Side-chain substitutions in a nanobody against a Kineosporia NTF2 family protein

The target was a nuclear transport factor 2 family protein from Kineosporia, possibly a single domain of it. Its site combined helices, strands and loops, with aliphatic side chains lying among polar and charged ones.

Target sequence: MDARKALLIDAYRRFNGRDLDGLLSMMTDDVEWPDVPNQKVLTSKDEIREYWRGQLAVTDPQVVPTDFEPGADDDELVAVVEQEVRGLGGEMILERQEIRHRYSFRDGLVRRMVVE

Starting nanobody (VHH) sequence: EVQLVESGGGLVQPGGSLRLSCAASRFISDFDFMYWVRQAPGKGLEWVSEINMKSGDTKYPDSVKGRFTISRDNAKNTLYLQMNSLRPEDTAVYYCAAFELVRSGKLRFLNLYRGQGTLVTVSS

Modelled complex:
């Protein structure tokens, strides 16, 4: 639990600092990541990298964990996060909202994330 | 499916001007924001202009401020980028991008669209 919390805290810090390669190194090679508006699951690190690069080219998202909740078993952890998104000119685009990110792990790495 | 198609790229000398167009397959007034971004050879994407589609407010990074102007014609479903005083470092593929806020349950998400790009080369 503590090691998984520490990993996720570091993952959000890397995302907020735009260290995408460092973030992807915390995931398994067969990671699954959601593209919720398109009802699609990204299934490779290359797809996830390009997805994030596209968003970060025009937005400045910040995602901060505020709490963690147990998952269904020892391989799962829920991060409670506050998300806001600004434009690169500083304007608020998406006001702060609470989101739950459900993470599944394999061999100490993130295998899957689901947005709740 | 949303499509954005850029045009108007080409070869231009330093100090010259170009106007890029982005034709959309749906009403551009329905987007929340539209952008021009560029990718120079061997580099990542760089934002060069933004327009809030609701307010009409525009924003630019310092690298292009005063030289580039984003505008739109909602009746023609077209976004424009007027580029003046072009420099060799402006050489890039230019992409039109748009996003909208969508709701899914209680949550709001950003759905982002980008075109295929148009090449601008600034060279003697």
């Amino acid at each position: 639990m503590d090691a998984r919390k520490a990993l996720l805290i570091d993952a959000y810090r890397r995302f907020n600092g735009r260290d995408l390669d460092g973030l992807l190194s915390m995931m398994t090679d067969d990671v699954e990541w959601p593209d919720v508006p398109n009802q699609k699951v990204l299934t490779s690190k290359d797809e996830i990298r390009e997805y994030w690069r596209g968003q970060l080219a025009v937005t400045d998202p910040q995602v901060v964990p505020t709490d963690f909740e147990p998952g269904a078993d020892d391989d799962e952890l829920v991060a409670v996060v506050e998300q806001e998104v600004r434009g690169l000119g500083g304007e608020m685009i998406l006001e702060r909202q609470e989101i739950r990110h459900r993470y599944s792990f394999r061999d100490g790495l993130v295998r899957r994330m689901v947005v709740e | 499916e949303v499509q954005l198609v850029e045009s108007g790229g080409g070869l231009v000398q330093p100090g010259g001007s170009l106007r890029l167009s982005c034709a959309a397959s749906r009403f551009i007034s329905d987007f929340d924001f539209m952008y021009w971004v560029r990718q120079a050879p061997g580099k990542g994407l760089e934002w060069v202009s933004e327009i809030n589609m609701k307010s009409g407010d525009t924003k630019y990074p310092d690298s292009v401020k005063g030289r580039f102007t984003i505008s739109r014609d909602n009746a023609k479903n077209t976004l424009y980028l007027q580029m003046n005083s072009l420099r060799p470092e402006d050489t890039a593929v230019y992409y039109c991008a748009a996003f909208e806020l969508v709701r899914s349950g209680k949550l709001r998400f950003l759905n982002l669209y980008r075109g295929q790009g148009t090449l601008v080369t600034v060279s003697s």

The structures were computed rather than measured, so read every effect on binding as a prediction. Numbering runs sequentially along each chain and follows no antibody scheme. All substitutions were in the binder, and each variant was built on and compared with the incumbent, the best design up to that point.

The first variant, p.Tyr35Phe, changed a CDR1 tyrosine that rested against target Val58. It was predicted to be advantageous and became the incumbent. Phenylalanine kept the Val58 contact, so the likely explanation was that the ring did the useful work, while the hydroxyl was costly to bury beside a nonpolar side chain.

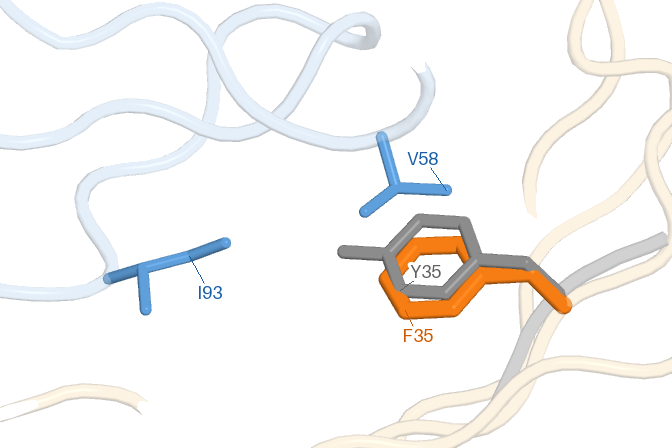
The p.Tyr35Phe substitution, with the old side chain in gray, the new one in orange and target Val58 and Ile93 in blue. Dashes in these pictures mark polar contacts in a single prediction; the description keeps to bonds found in a majority of the models.

In CDR3, p.Asn111Lys replaced an asparagine that touched target Pro37 and hydrogen-bonded to target Asn38. This substitution was expected to help and was carried forward. Lysine stayed against Pro37 but gave up the hydrogen bond. Its methylene chain may have suited the proline ring better than a short polar amide did.

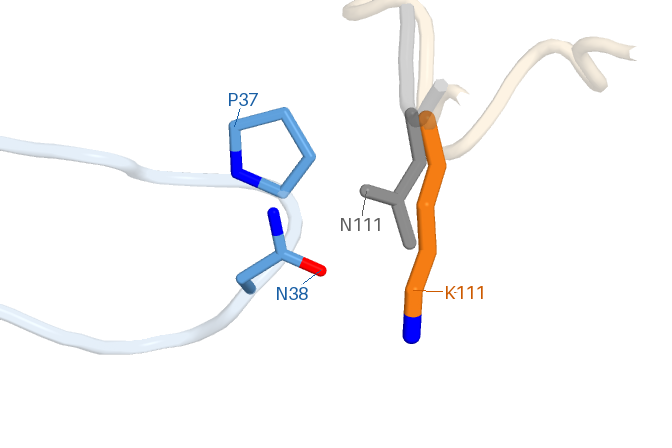
Binder p.Asn111Lys beside target Pro37 and Asn38.

Binder Leu107, also in CDR3, lay against target Ile99, and p.Leu107Ser made it small and polar. The change was predicted to be tolerated, with no gain to displace the incumbent. Serine only grazed target Gln97, Glu98 and Ile99, which suggested that the leucine's packing on this strand contributed little.

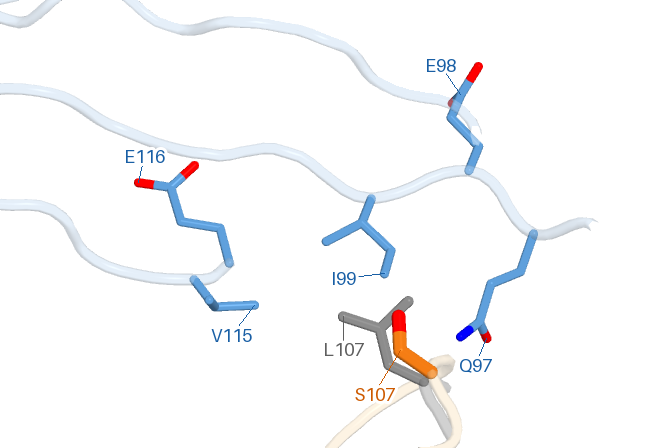
Binder p.Leu107Ser with target Gln97, Glu98, Ile99, Val115 and Glu116.

With p.Leu107His, the same leucine on target Ile99 gave way to a polar ring. The computed effect was neutral, and leucine stayed. Histidine preserved the Ile99 contact and added a hydrogen bond to the backbone of target Glu116. That bond may only have repaid the cost of taking both partners out of water.

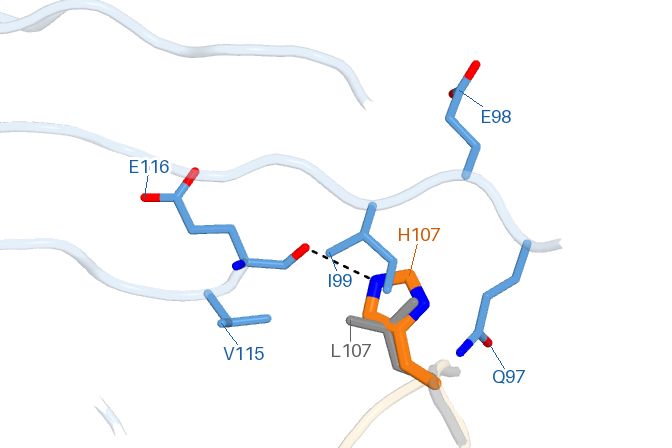
Binder p.Leu107His near target Ile99, Glu116 and their neighbors.

The variant p.Lys111Pro put a cyclic residue where the CDR3 lysine met target Pro37. It was predicted to be severely damaging and was dropped. Proline still touched Pro37, and binder Leu112 gained target Gln55, but binder Leu101, Val102 and Phe109 lost their contacts with target Leu94, Pro37 and Val115, respectively. Proline restricts the backbone and lacks an amide hydrogen, so it probably distorted the loop.

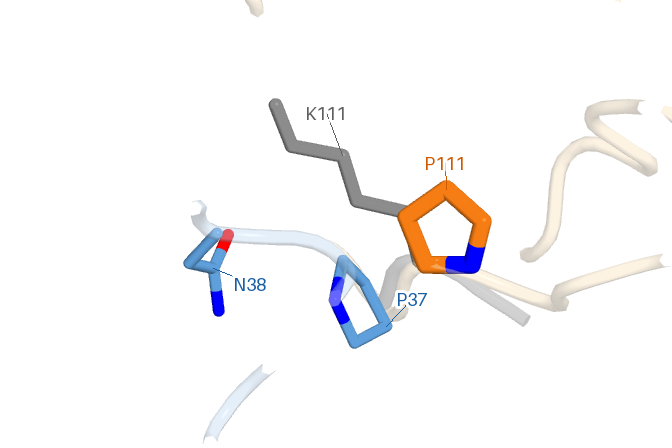
Binder p.Lys111Pro with target Pro37 and Asn38.

In the incumbent, CDR3 Leu110 sat against target Ile93 and Leu94. Replacing it through p.Leu110Met was expected neither to help nor to hurt, and the variant was not kept. Methionine reached target Thr59 and Val85 instead, while binder Phe99 lost Thr59. The flexible, nonpolar chain seemed to trade one set of contacts for another of similar worth.

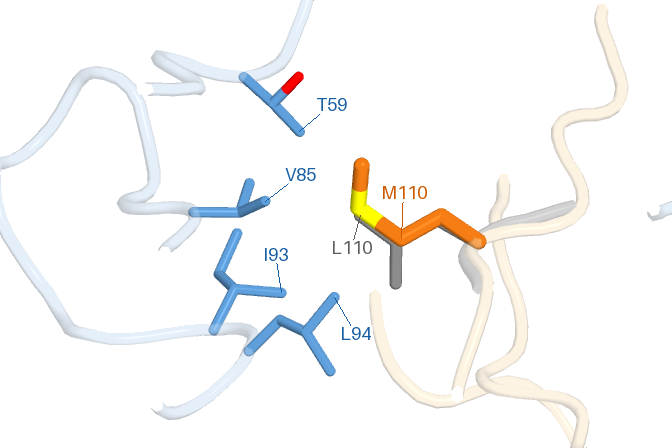
Binder p.Leu110Met among target Thr59, Val85, Ile93 and Leu94.

Next, p.Lys111Leu removed the charge from the side chain lying on target Pro37. This was predicted to be tolerated without improving on lysine, which remained. Leucine touched Pro37 too, supporting the inference that aliphatic contact mattered more here than a positive charge.

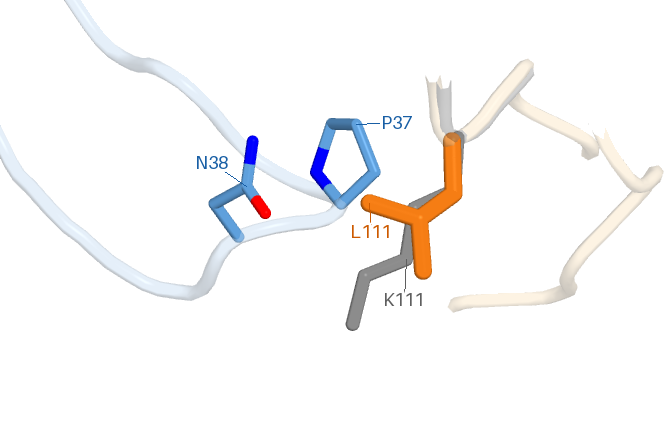
Binder p.Lys111Leu next to target Pro37 and Asn38.

CDR3 Arg108 leaned on target Leu94 and used its own backbone to hydrogen-bond to target Gln97. For p.Arg108His, predicted binding was essentially unchanged, so arginine was retained. Histidine lost the Leu94 contact but kept the backbone bond, which needs no particular side chain and may have been the more important interaction.

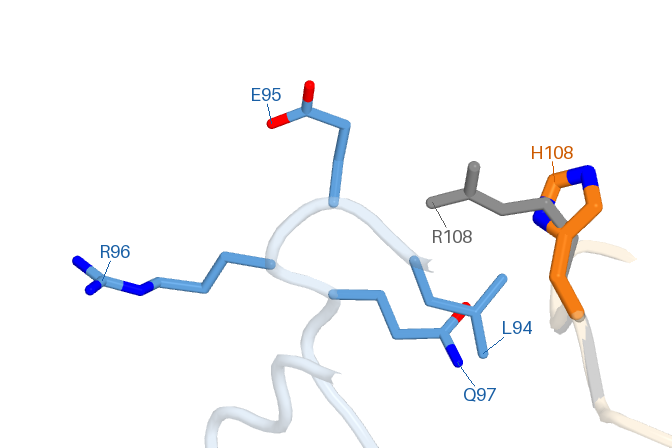
Binder p.Arg108His alongside target Leu94, Glu95, Arg96 and Gln97.

The substitution p.Phe109Tyr added a hydroxyl to a CDR3 ring that contacted target Val36, Pro37 and Val115. It was computed to be neither favorable nor unfavorable, and the incumbent stood. Tyrosine held on to Val36 and Pro37 but not Val115, so covering the helical pair appeared to be enough.

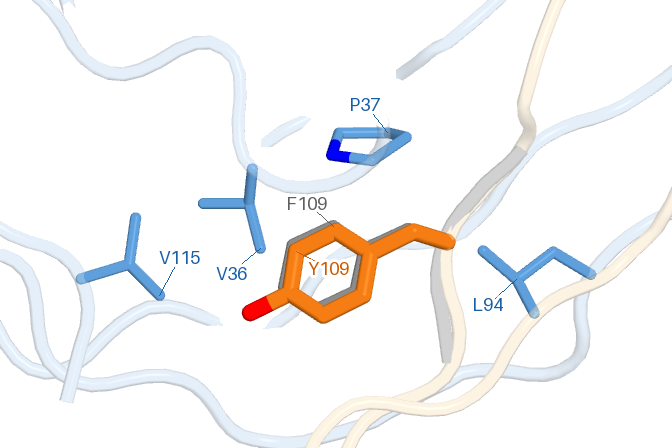
Binder p.Phe109Tyr with target Val36, Pro37, Leu94 and Val115.

Ser104 in CDR3 only brushed target Val36, and p.Ser104Trp gave it a much larger side chain. The bulk was predicted to be tolerated, but brought no advantage and was not adopted. Tryptophan lay against target Val36, Val115 and Glu116, while binder Phe109 lost Val115. Some of the new packing may simply have replaced what the loop already supplied.

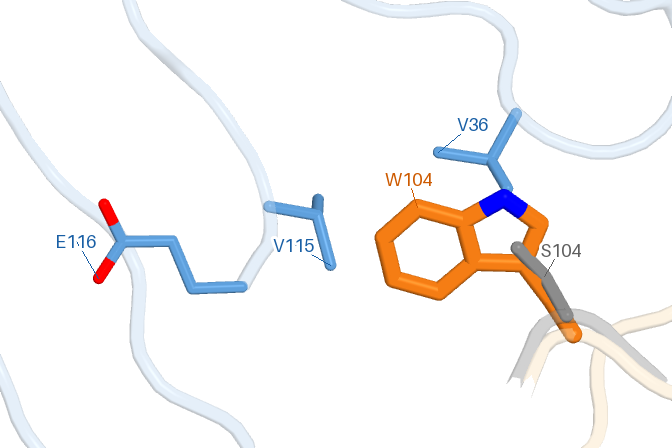
Binder p.Ser104Trp near target Val36, Val115 and Glu116.

The variant p.Leu110His placed an imidazole where leucine had contacted target Ile93 and Leu94. It was expected to hurt, and leucine was kept. Histidine shifted to target Thr59 and Val85, binder Leu112 picked up target Gln55, and binder Val102 came away from target Pro37. Methionine had reached Thr59 and Val85 without penalty, so the likelier problem was a rigid, polar ring in largely nonpolar surroundings.

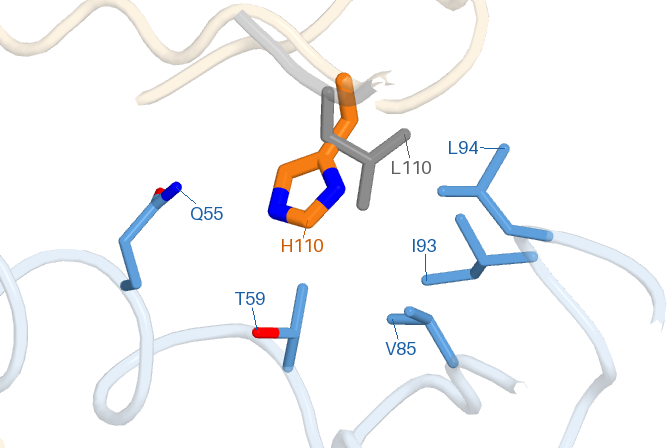
Binder p.Leu110His among target Gln55, Thr59, Val85, Ile93 and Leu94.

At CDR3 Val102, which touched target Pro37, p.Val102Trp introduced a broad aromatic surface. The prediction was about level with the incumbent, which stayed in place. Tryptophan covered target Val36 as well as Pro37, but extra contact in this area apparently added little.

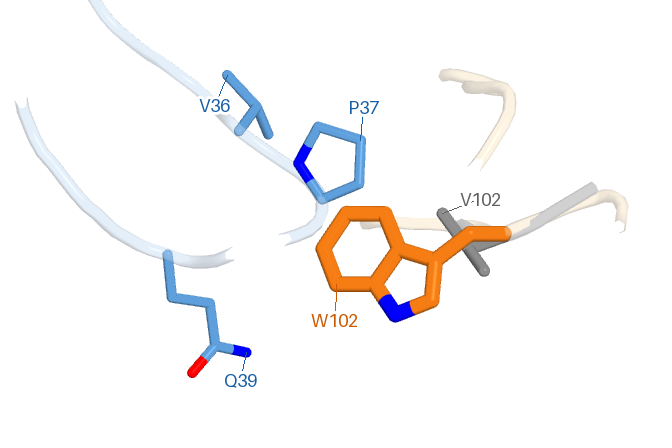
Binder p.Val102Trp beside target Val36, Pro37 and Gln39.

With p.Phe109Leu, the ring that met target Val36, Pro37 and Val115 became a smaller aliphatic group. Leucine was predicted to be tolerated, though it was not carried forward. It retained Val36 and Pro37, while the Val115 contact disappeared and binder Val102 lost Pro37. Hydrophobic coverage, rather than aromaticity, seemed to be what this position required.

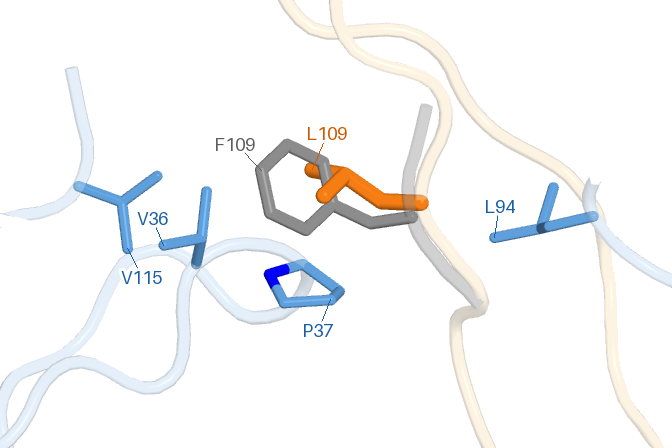
Binder p.Phe109Leu with target Val36, Pro37, Leu94 and Val115.

The substitution p.Val102Thr exchanged a methyl for a hydroxyl on the valine touching target Pro37. Its computed effect was negligible, and valine remained. Threonine scarcely reached Pro37. Together with the tryptophan result, this suggested that position 102 was a peripheral contact.

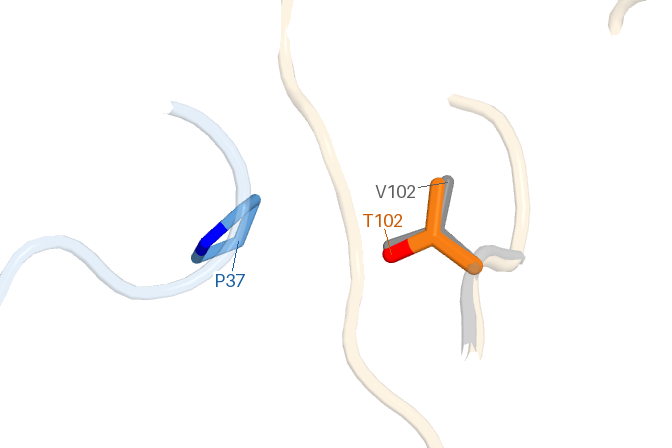
Binder p.Val102Thr next to target Pro37.

In p.Lys111Trp, an indole replaced the flexible chain on target Pro37. The variant was computed to be strongly unfavorable and was set aside. Tryptophan itself contacted Pro37, but binder Val102 and Phe109 both lost that residue, and binder Leu107 lost target Ile99. The large ring probably crowded its neighbors off the surface, where lysine and leucine had left them room.

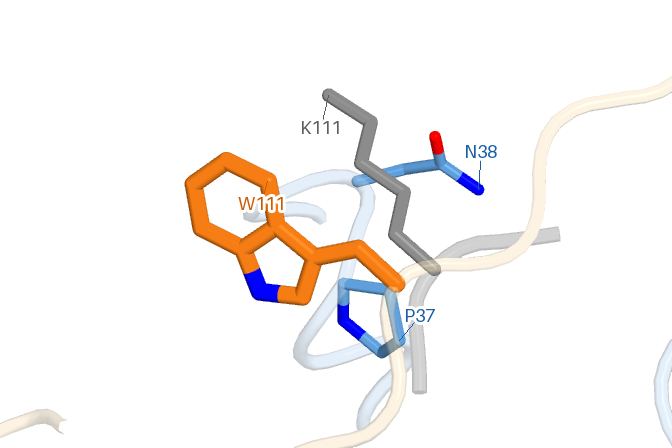
Binder p.Lys111Trp beside target Pro37 and Asn38.

CDR3 Leu101 rested on target Leu94, and p.Leu101Ile moved its branch point closer to the backbone. This was predicted to be advantageous, and the variant became the incumbent. Isoleucine touched the same Leu94, so the contacts did not explain the gain. A closer fit or a loop steadied by beta branching was possible.

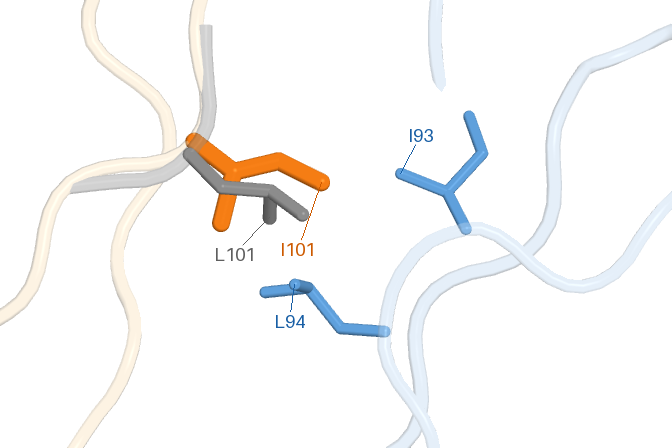
Binder p.Leu101Ile with target Ile93 and Leu94.

In CDR2, p.Glu50His replaced a glutamate whose negative charge lay close to that of target Glu91. The substitution was expected to make no real difference, and glutamate stayed. Histidine hydrogen-bonded to Glu91 and binder Leu112 gained target Val58, but binder Phe33 lost its contact with Glu91. These changes may have canceled, or water may already have screened the repulsion.

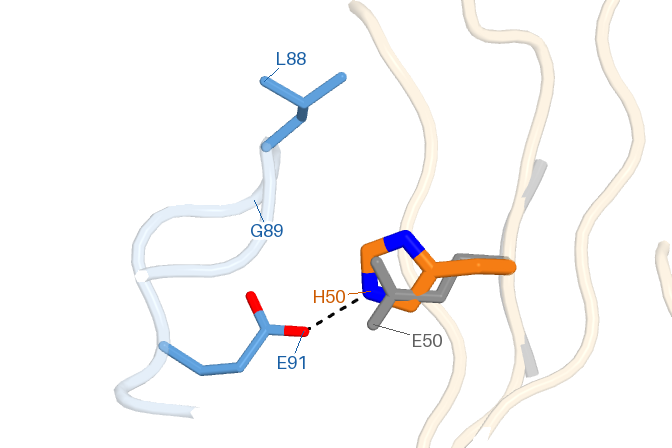
Binder p.Glu50His near target Leu88, Gly89 and Glu91.

On the incumbent carrying Ile101, p.Phe109Tyr was tried again, with the phenylalanine still against target Val36, Pro37 and Val115. It was predicted to be tolerated without benefit and was not retained. Tyrosine again contacted only Val36 and Pro37, suggesting that the change at 101 had not altered this position's preferences.

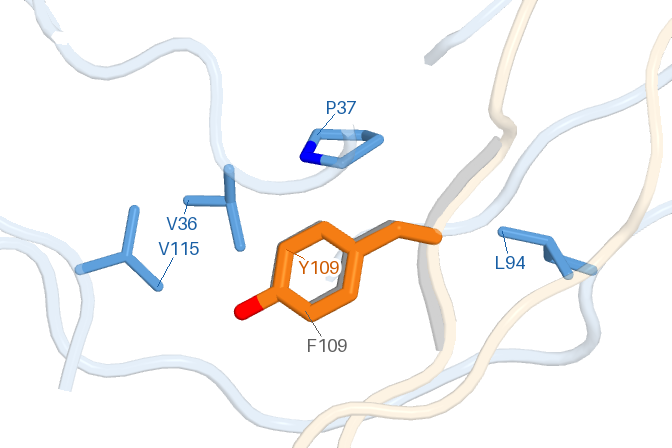
Binder p.Phe109Tyr with target Val36, Pro37, Leu94 and Val115 drawn around it.

The best design overall combined p.Tyr35Phe, p.Leu101Ile and p.Asn111Lys. It was computed to be far more favorable than the start, and its interface was modeled with confidence.

Final nanobody sequence: EVQLVESGGGLVQPGGSLRLSCAASRFISDFDFMFWVRQAPGKGLEWVSEINMKSGDTKYPDSVKGRFTISRDNAKNTLYLQMNSLRPEDTAVYYCAAFEIVRSGKLRFLKLYRGQGTLVTVSS

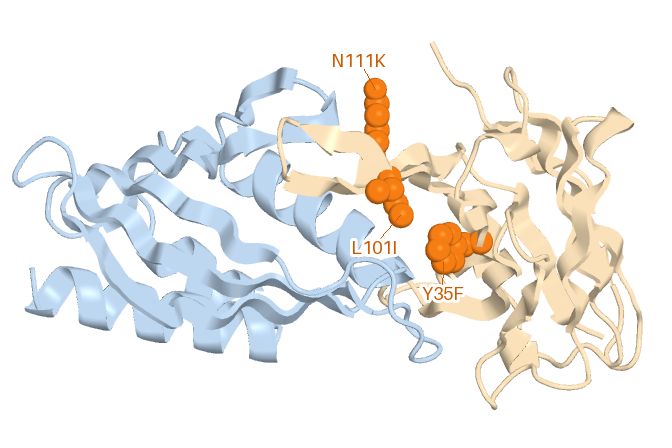
The whole final complex, with the target in pale blue, the binder in pale orange and the side chains that differ from the start as orange spheres.

Against this target, the predictions favored a mostly hydrophobic interface led by CDR3. On one side, binder Ile101 and Leu110 covered the target's Ile93 and Leu94 loop. Isoleucine was preferred to leucine at 101, and leucine or methionine suited 110. Around target Val36 and Pro37, binder position 109 accepted phenylalanine, tyrosine or leucine, while 111 did best with the aliphatic chain of lysine or leucine. In CDR1, phenylalanine was preferred to tyrosine at 35, against target Val58.

Binder Arg108 supplied hydrogen bonds to target Glu95 and Gln97 in the final model, though histidine had been tolerated there. Binder Phe33, Leu45, Trp47, Lys59, Phe99 and Leu112 also made contact but were never varied, so their preferences remained unknown. Binder positions 50, 102, 104 and 107 were permissive, and the added bulk or hydrogen bonds tried there brought no predicted gain. The predictions favored avoiding histidine at 110 and, above all, proline or tryptophan at 111, each of which cost contacts elsewhere in CDR3.